The target is the auto-transporter adhesin head GIN domain-containing protein from Bergeyella zoohelcum.

Target sequence: MIKKMLLSTMMVVSGVTMISCNRDDDRINKETENSEIGAISLKEFSLEKTEISVKRGKTEKIRILSGNGNYNYTQNLQVAIINLSKDKEYLEITALQDGGTASTHVTDIKSGKRIKITIHTTK

Starting minibinder: SEIFVDLEELLNDDVRRRIREILREEGRLTLRVRDKDGRRFTIYVYRDDDGDDFGYLYNFNKEYDN

Predicted structure:
């Protein structure tokens, strides 16, 4: 119960703060404008593939075919970590265990579009 | 709690056990991670309050200023 309240409160503060950590609630509010601007200036969020197998201790890449440069990730830390490459061209996926499967969501922060990725980890 | 780790240390069973212990006791943990290329990022880790597993994790990739 107390932990649930803390998680809910933190999700309200941290989750909203995390989303608004782009420092401008106007950017999030600009998604209302973004119906217009998204049709003109935002790129569609698209990935090369949405399923990948990665050996424990190795890093594999998924090319970002199109996107707006900033992404949020919900991850299962027991299985794998997703990060953005320096050139922002790839999602880099590092496997932390073998024999695991994780479904994670990658959100293009500017457009709000989410893509589900399935990560299989092997020996 | 806040822990500084190299990315490859997350493969270490003792480190993983310590992370689980902190999450069990505190319900949350901030990881400051340095990758093999020297880039740093932060992972905010939360325990699912309905179970003993990690529920799901919010990862906020905040690259340090250029």
């Amino acid at each position: 119960m107390i932990k649930k309240m803390l998680l809910s409160t933190m999700m309200v503060v941290s989750g909203v703060t995390m989303i608004s950590c782009n420092r401008d609630d106007d950017r999030i509010n600009k998604e209302t404008e973004n119906s217009e601007i998204g049709a003109i200036s935002l790129k569609e969020f698209s990935l090369e593939k949405t399923e990948i197998s990665v050996k424990r201790g190795k890093t594999e890449k998924i090319r970002i075919l199109s996107g707006n440069g900033n992404y949020n990730y919900t991850q299962n830390l027991q299985v794998a970590i997703i990060n953005l490459s320096k050139d922002k061209e790839y999602l880099e996926i590092t496997a932390l265990q073998d024999g695991g499967t994780a479904s994670t969501h990658v959100t293009d922060i500017k457009s709000g579009k989410r893509i589900k990725i399935t990560i299989h980890t092997t020996k | 709690s806040e822990i500084f780790v190299d990315l490859e240390e997350l493969l270490n069973d003792d480190v993983r056990r310590r992370i689980r212990e902190i999450l069990r006791e505190e319900g949350r943990l901030t990881l400051r991670v340095r990758d093999k290329d020297g880039r740093r990022f932060t992972i905010y880790v939360y325990r699912d309050d309905d179970g003993d597993d990690f529920g799901y994790l919010y990862n906020f990739n905040k690259e340090y200023d250029n």

Every structure and binding outcome here is a computed prediction, and none is measured.

## Mutant 1

What is the predicted binding outcome of changing binder Leu11 to Phe?

A reduction. Leu11, in the first helix, rests against target Arg56, Gly57 and Leu96, and its backbone hydrogen-bonds to Arg56. The mutant has no reliable docked position, suggesting that an aromatic ring fits here poorly.

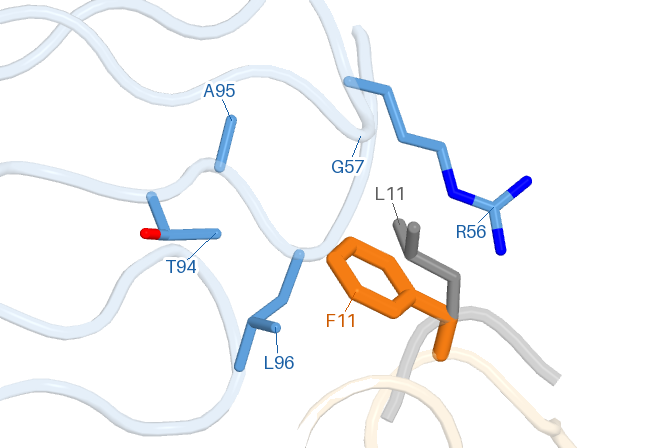
Leu11 to Phe, with the old side chain gray, the new one orange, and target residues including Arg56, Gly57 and Leu96 blue. Each close-up shows one of several predicted models, with close polar atoms joined by dashes; the text follows the consensus of the predictions, so the two can differ.

## Mutant 2

Do Leu11 to Tyr, Phe41 to His, Asp49 to Ile and Asn61 to Ile make this a weaker binder?

Yes, it is predicted to be far weaker. The original residues meet target Leu96, Ile81, Leu7 and Asn83, respectively, and the mutant cannot be placed confidently. Another ring at binder position 11 may contribute.

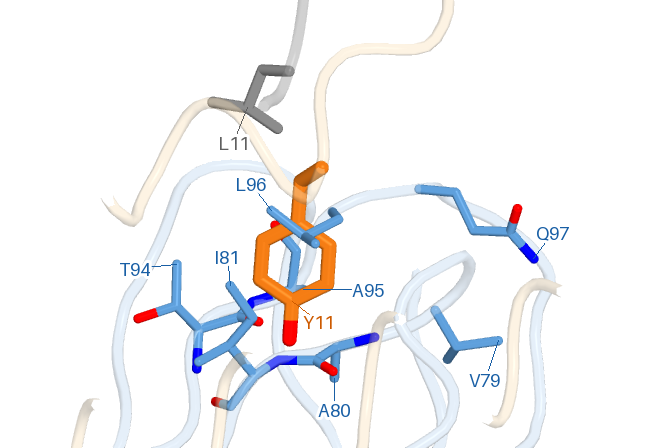
Leu11 to Tyr, overlaid on the earlier pose near target Ile81, Thr94 and Leu96.

## Mutant 3

What is the net effect when the running best takes Leu7 to Phe, Leu11 to Gly, Arg28 to Lys and Tyr44 to Ile?

A large loss in predicted binding, with no dependable pose. The two leucines cover target Ile81 and Leu96, whereas binder Arg28 and Tyr44 make no lasting contact, so disrupted helix packing is the likelier cause.

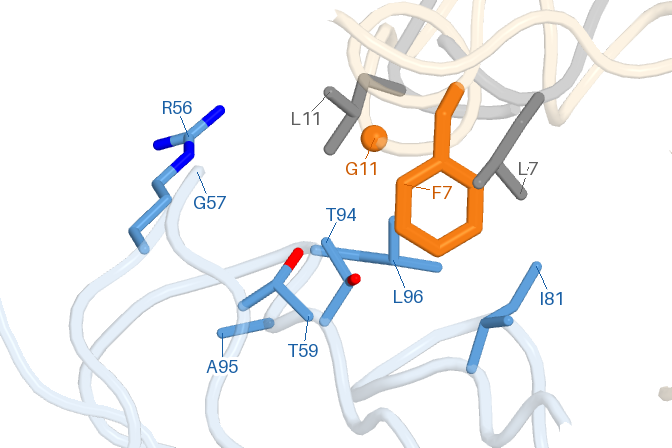
Leu7 to Phe and Leu11 to Gly beside target Arg56, Ile81 and Leu96.

## Mutant 4

If Leu7 to Ile were the only difference from the running best, would binding remain the same?

Yes, predicted binding stays about the same. The binder shifts, trading packing against target Ile81 for light contact with Ile81 and Thr94. A similar aliphatic side chain seems tolerated, but the substitution is not kept.

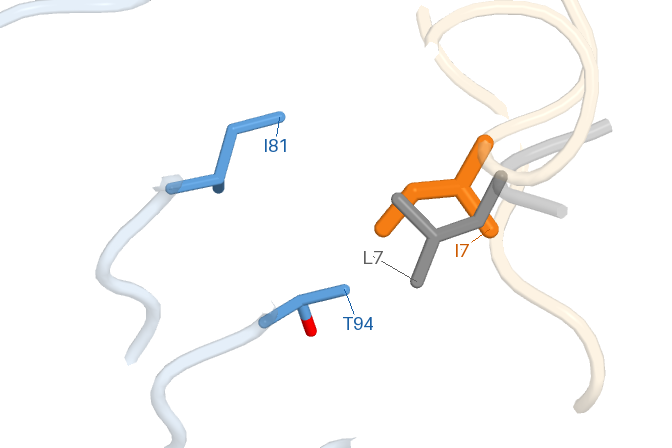
Leu7 to Ile beside target Ile81 and Thr94.

## Mutant 5

How does the binder fare with Arg16 to Gly, Phe41 to Tyr, Arg47 to Lys and Asn59 to Arg?

Predicted binding falls sharply, and docking becomes uncertain. Binder Arg16, in the second helix, hydrogen-bonds to the target backbone at Gln78 and Leu96, as binder Asn59 does at Ile82. Glycine cannot replace arginine's reach, though the other substitutions may also matter.

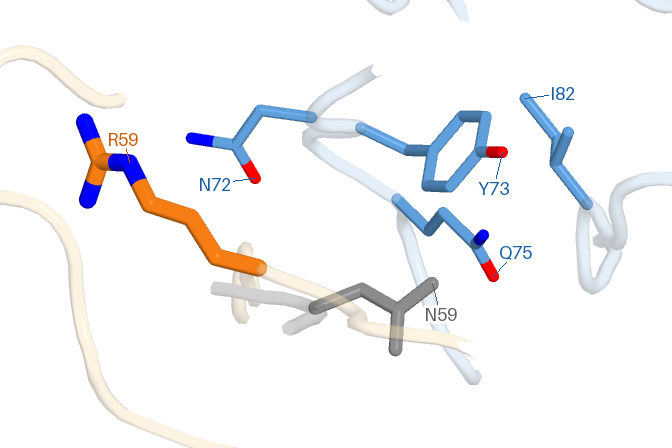
Asn59 to Arg beside target Tyr73, Gln75 and Ile82.

## Mutant 6

Is the binder weaker with Arg16 to Ala, Ile43 to Met, Arg47 to Glu and Phe60 to Tyr?

Yes, far weaker in the prediction, with no clear pose. Alanine lacks arginine's hydrogen-bonding group, while binder Ile43 and Phe60 originally pack against target Ile81 and Cys21. No single substitution can be blamed.

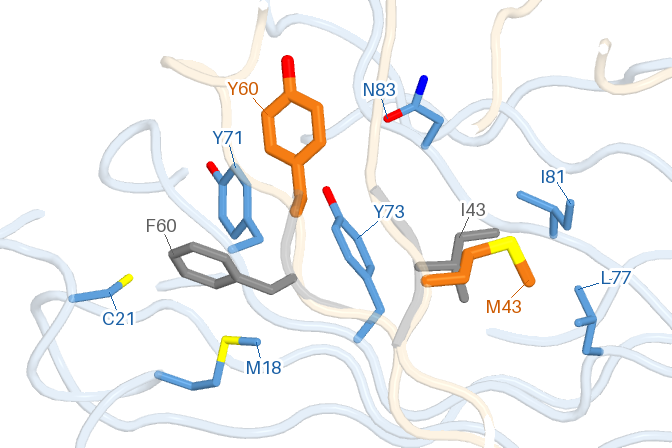
Phe60 to Tyr and Ile43 to Met, overlaid on the earlier pose near target Cys21, Tyr73 and Ile81.

## Mutant 7

What is the net effect of giving the running best Leu31 to Phe, Arg47 to Glu and Asn59 to Val?

A large predicted loss, leaving the pose unresolved. Binder Leu31 and Arg47 only graze the target, but the loop residue Asn59 lies against target Tyr73 and bonds to the Ile82 backbone. Valine's side chain cannot hydrogen-bond, which may contribute.

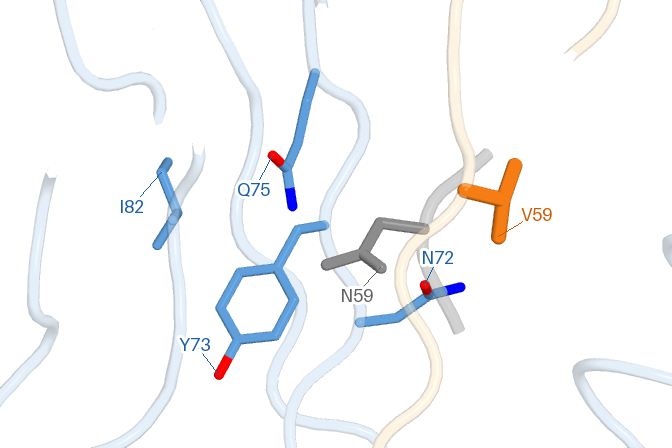
Asn59 to Val, overlaid on the earlier pose near target Tyr73 and Ile82.

## Mutant 8

Would binding stay the same with only binder Glu21 changed to Asp?

Yes, roughly the same is predicted. Neither acid at this second-helix position steadily touches the target. The pose shifts and binder Asn59 gains a hydrogen bond to target Gln75, but the starting design remains the running best.

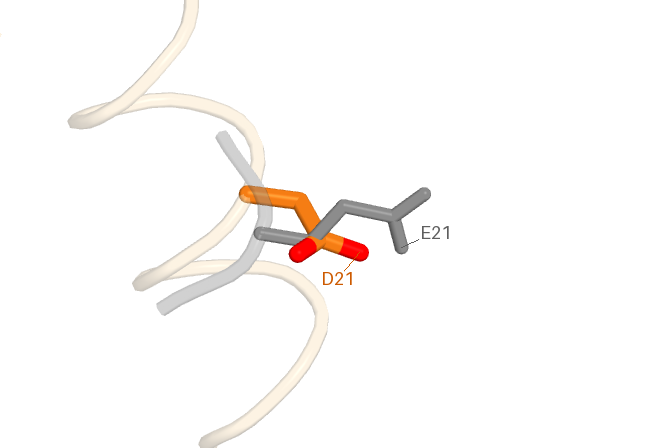
Glu21 to Asp, with no target residue close enough to draw.

## Mutant 9

What is the outcome of Leu7 to Ser, Arg16 to Gln and Gly27 to Trp in the binder?

A large reduction in predicted binding, without a trustworthy pose. Serine offers target Ile81 less hydrophobic surface, glutamine may not span the Gln78 and Leu96 backbones, and tryptophan adds bulk near target Lys3. Any of these could contribute.

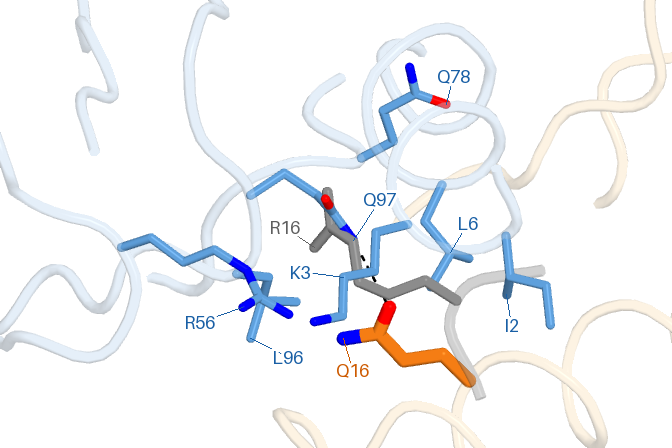
Arg16 to Gln beside target Gln78, Leu96 and Gln97.

## Mutant 10

Do Arg28 to Phe, Asp37 to Ser and Arg47 to Asp weaken the binder?

Yes, modelled binding is far weaker, and no convincing pose emerges. The first two sit in loops without steady target contact, and binder Arg47 merely brushes target Leu7. The contacts do not explain this result.

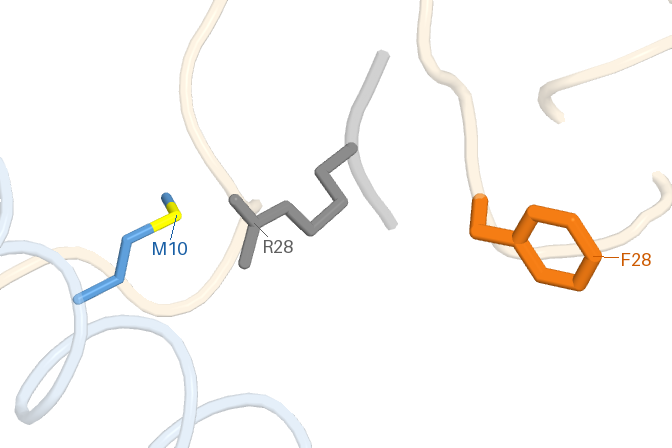
Arg28 to Phe, overlaid on the earlier pose near target Met10.

## Mutant 11

What is the net effect when the running best takes Ile43 to Val, Phe54 to Ala, Leu57 to Ser and Tyr58 to Ser?

A net gain in predicted binding, and all four carry forward. In the fourth strand, Phe54 and Leu57 originally pack along target residues 75 to 78. After the binder shifts, Ser57 pairs backbone to backbone with target Tyr73 and hydrogen-bonds to Gln75. Binder Ser58 bonds to target Asn72 and the Tyr71 backbone, while binder position 43 moves from target Ile81 to Gln75.

Smaller side chains plausibly let the strands approach closely enough to pair. The gain belongs to the group, and comes although binder Arg16 loses its bond to target Gln78.

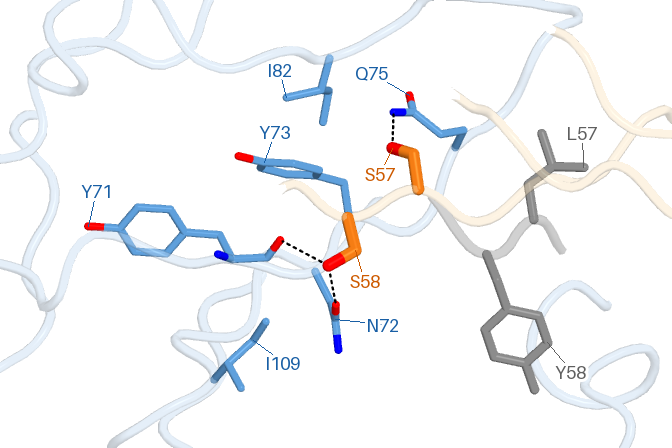
Tyr58 to Ser and Leu57 to Ser near target Tyr71, Asn72, Tyr73 and Gln75, with the old binder overlaid on the new pose.

## Mutant 12

If Phe41 to His, Lys62 to Arg and Asn66 to Val were the only differences from the running best, would binding remain the same?

No, it is predicted to drop steeply, with no reliable pose. Of these, only Phe41, in the third strand, steadily contacts the target, at Ile81 and Asn83. The more polar histidine is therefore the leading suspect, though it is never tested alone.

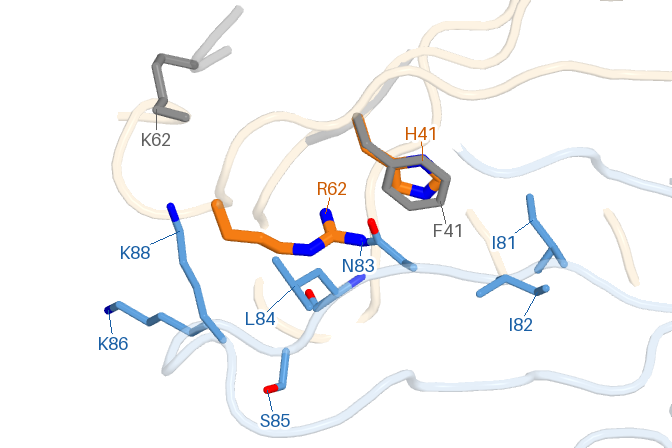
Phe41 to His and Lys62 to Arg, overlaid on the earlier pose near target Ile81, Asn83 and Lys86.

## Mutant 13

How does the binder fare with Leu11 to Ala, Arg16 to Lys, Ser57 to Met and Ser58 to Val?

Predicted binding is reduced. Ala11 and Lys16 still reach target Leu96, but the serines' hydrogen bonds vanish: Met57 leans on target Leu77 and Val58 grazes target Met11. As the pose shifts, binder Gly55 and Asn59 also lose backbone pairing with target Gln75 and Tyr71, suggesting that the loosened strand matters.

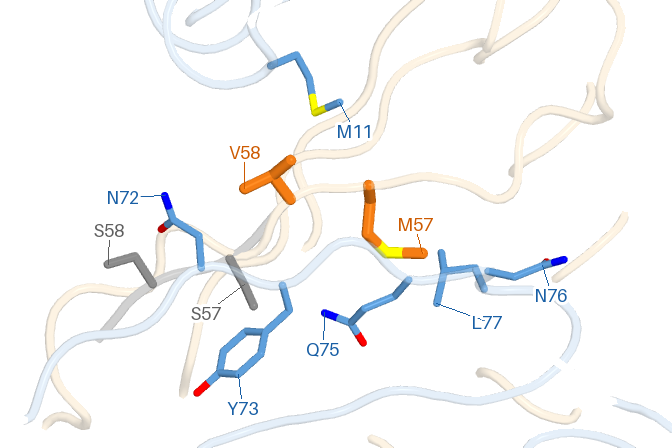
Ser57 to Met and Ser58 to Val near target Tyr73, Gln75 and Leu77, with the old binder overlaid on the new pose.

## Mutant 14

Does Val45 to Ala make this a weaker binder?

No, it is predicted to be far stronger and becomes the running best. This third-strand valine presses against target Leu77, which alanine hardly reaches. The binder shifts, bringing its Leu10 against target Ile81 and giving its Arg16 packing and a hydrogen bond with target Gln78. Removing bulk probably lets the surrounding interface settle better.

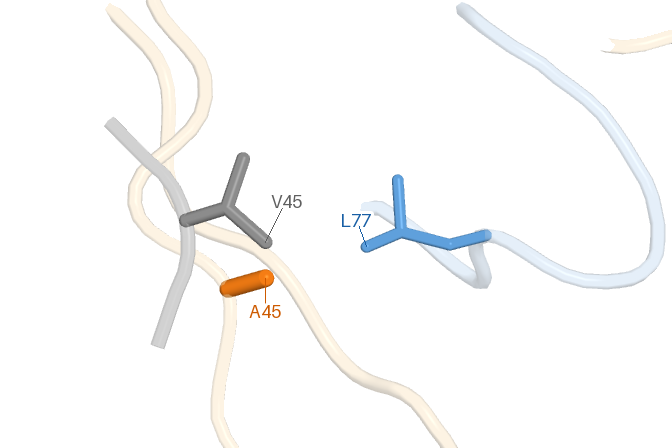
Val45 to Ala beside target Leu77.

## Mutant 15

What is the net effect of giving the running best Leu7 to Ile, Arg40 to Lys and Asp53 to Pro?

A predicted gain, and all three are kept. Binder Ile7 retains packing against target Ile81 and Thr94, and position 40 still lacks steady contact. In the fourth strand, Pro53 gives up aspartate's contacts with target Gln78, packs against Leu77 and preserves the backbone bond to it. Proline can accept that bond through its carbonyl and may stiffen the strand's start, though its effect is not isolated.

Elsewhere, binder Arg16 gains hydrogen bonds to target Gln97 and the Gln78 backbone, while binder Asp13 loses a salt bridge to target Arg56.

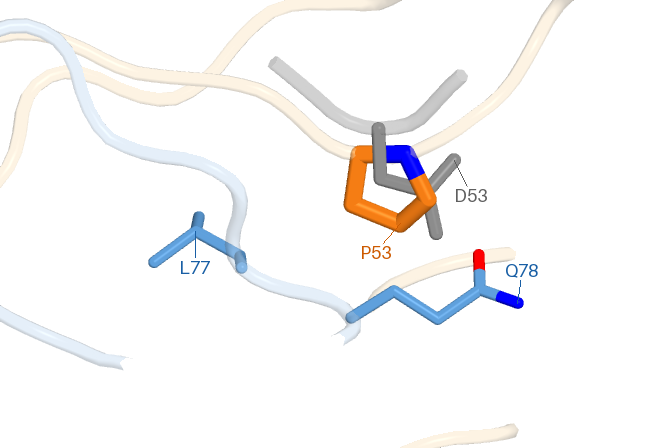
Asp53 to Pro beside target Leu77 and Gln78.

## Mutant 16

Would binding stay the same if the running best differed only by Leu10 to Phe, Val43 to Lys and Tyr56 to Phe?

No, a large decrease is predicted. Phe10 keeps contact with target Leu96, and Phe56 reaches target Leu77. Lys43 gains hydrogen bonds to target Ile82 and Asn83 but loses valine's packing with Gln75 and Leu77. The shift also costs binder Arg16 two hydrogen bonds. A charge beside the target's hydrophobic Ile81 may be part of the problem.

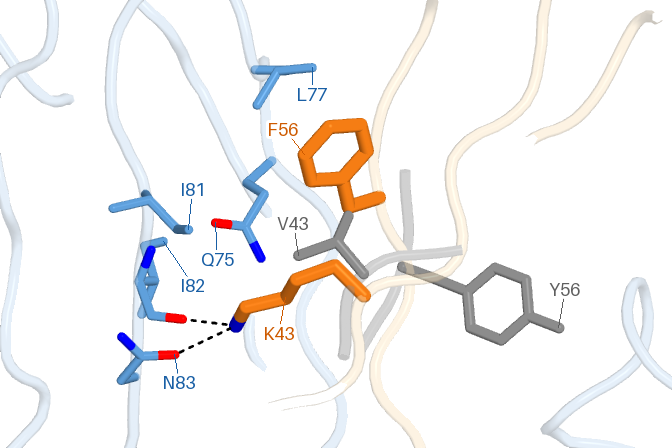
Val43 to Lys and Tyr56 to Phe near target Leu77, Ile81 and Asn83, with the old binder overlaid on the new pose.

## Mutant 17

What is the outcome of Pro53 to Asp, Ser58 to Leu and Asn59 to Ser in the binder?

A large reduction in predicted binding. Asp53 makes no steady contact, Leu58 only skims target Thr74, and Ser59 exchanges asparagine's bonds to target Gly69, Asn70, Tyr71 and Tyr73 for one to Gln75. Binder Gly55 and Ser57 lose their backbone pairing too, so together the substitutions appear to unzip the strand.

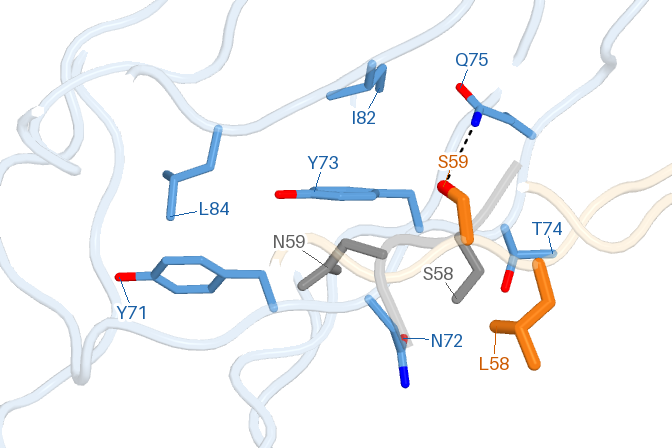
Asn59 to Ser and Ser58 to Leu beside target Tyr71, Asn72, Tyr73 and Gln75.

## What this target wants

The overall best is mutant 15, predicted to bind far better than the start, with a confidently modelled interface. It carries Leu7 to Ile, Arg40 to Lys, Ile43 to Val, Val45 to Ala, Asp53 to Pro, Phe54 to Ala, Leu57 to Ser and Tyr58 to Ser.

Final minibinder: SEIFVDIEELLNDDVRRRIREILREEGRLTLRVRDKDGRKFTVYAYRDDDGDPAGYSSNFNKEYDN

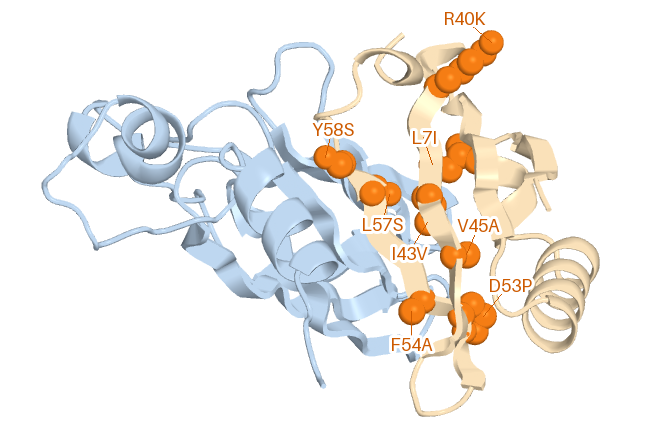
The final complex, with the target pale blue, the binder pale orange and side chains that differ from the start as orange spheres.

The predictions favor a binder strand paired along target Tyr71 to Leu77. Binder Pro53 and Gly55 supply backbone bonds, and the small polar Ser57, Ser58 and Asn59 extend the network. The clearest single-substitution lesson is to keep binder position 45 small, with alanine facing target Leu77.

They also favor hydrophobic cover for target Ile81 and Leu96, from aliphatic binder residues at 7, 10, 11 and 43 and phenylalanine at 41. A long hydrogen-bond donor, binder Arg16, bridges the target backbone at Gln78 and Leu96.

The predictions argue against an aromatic ring at binder position 11. More tentatively, since these substitutions come in groups, they disfavor replacing Arg16 or Asn59, putting histidine at 41 or lysine at 43, and placing larger hydrophobic side chains at 57 and 58.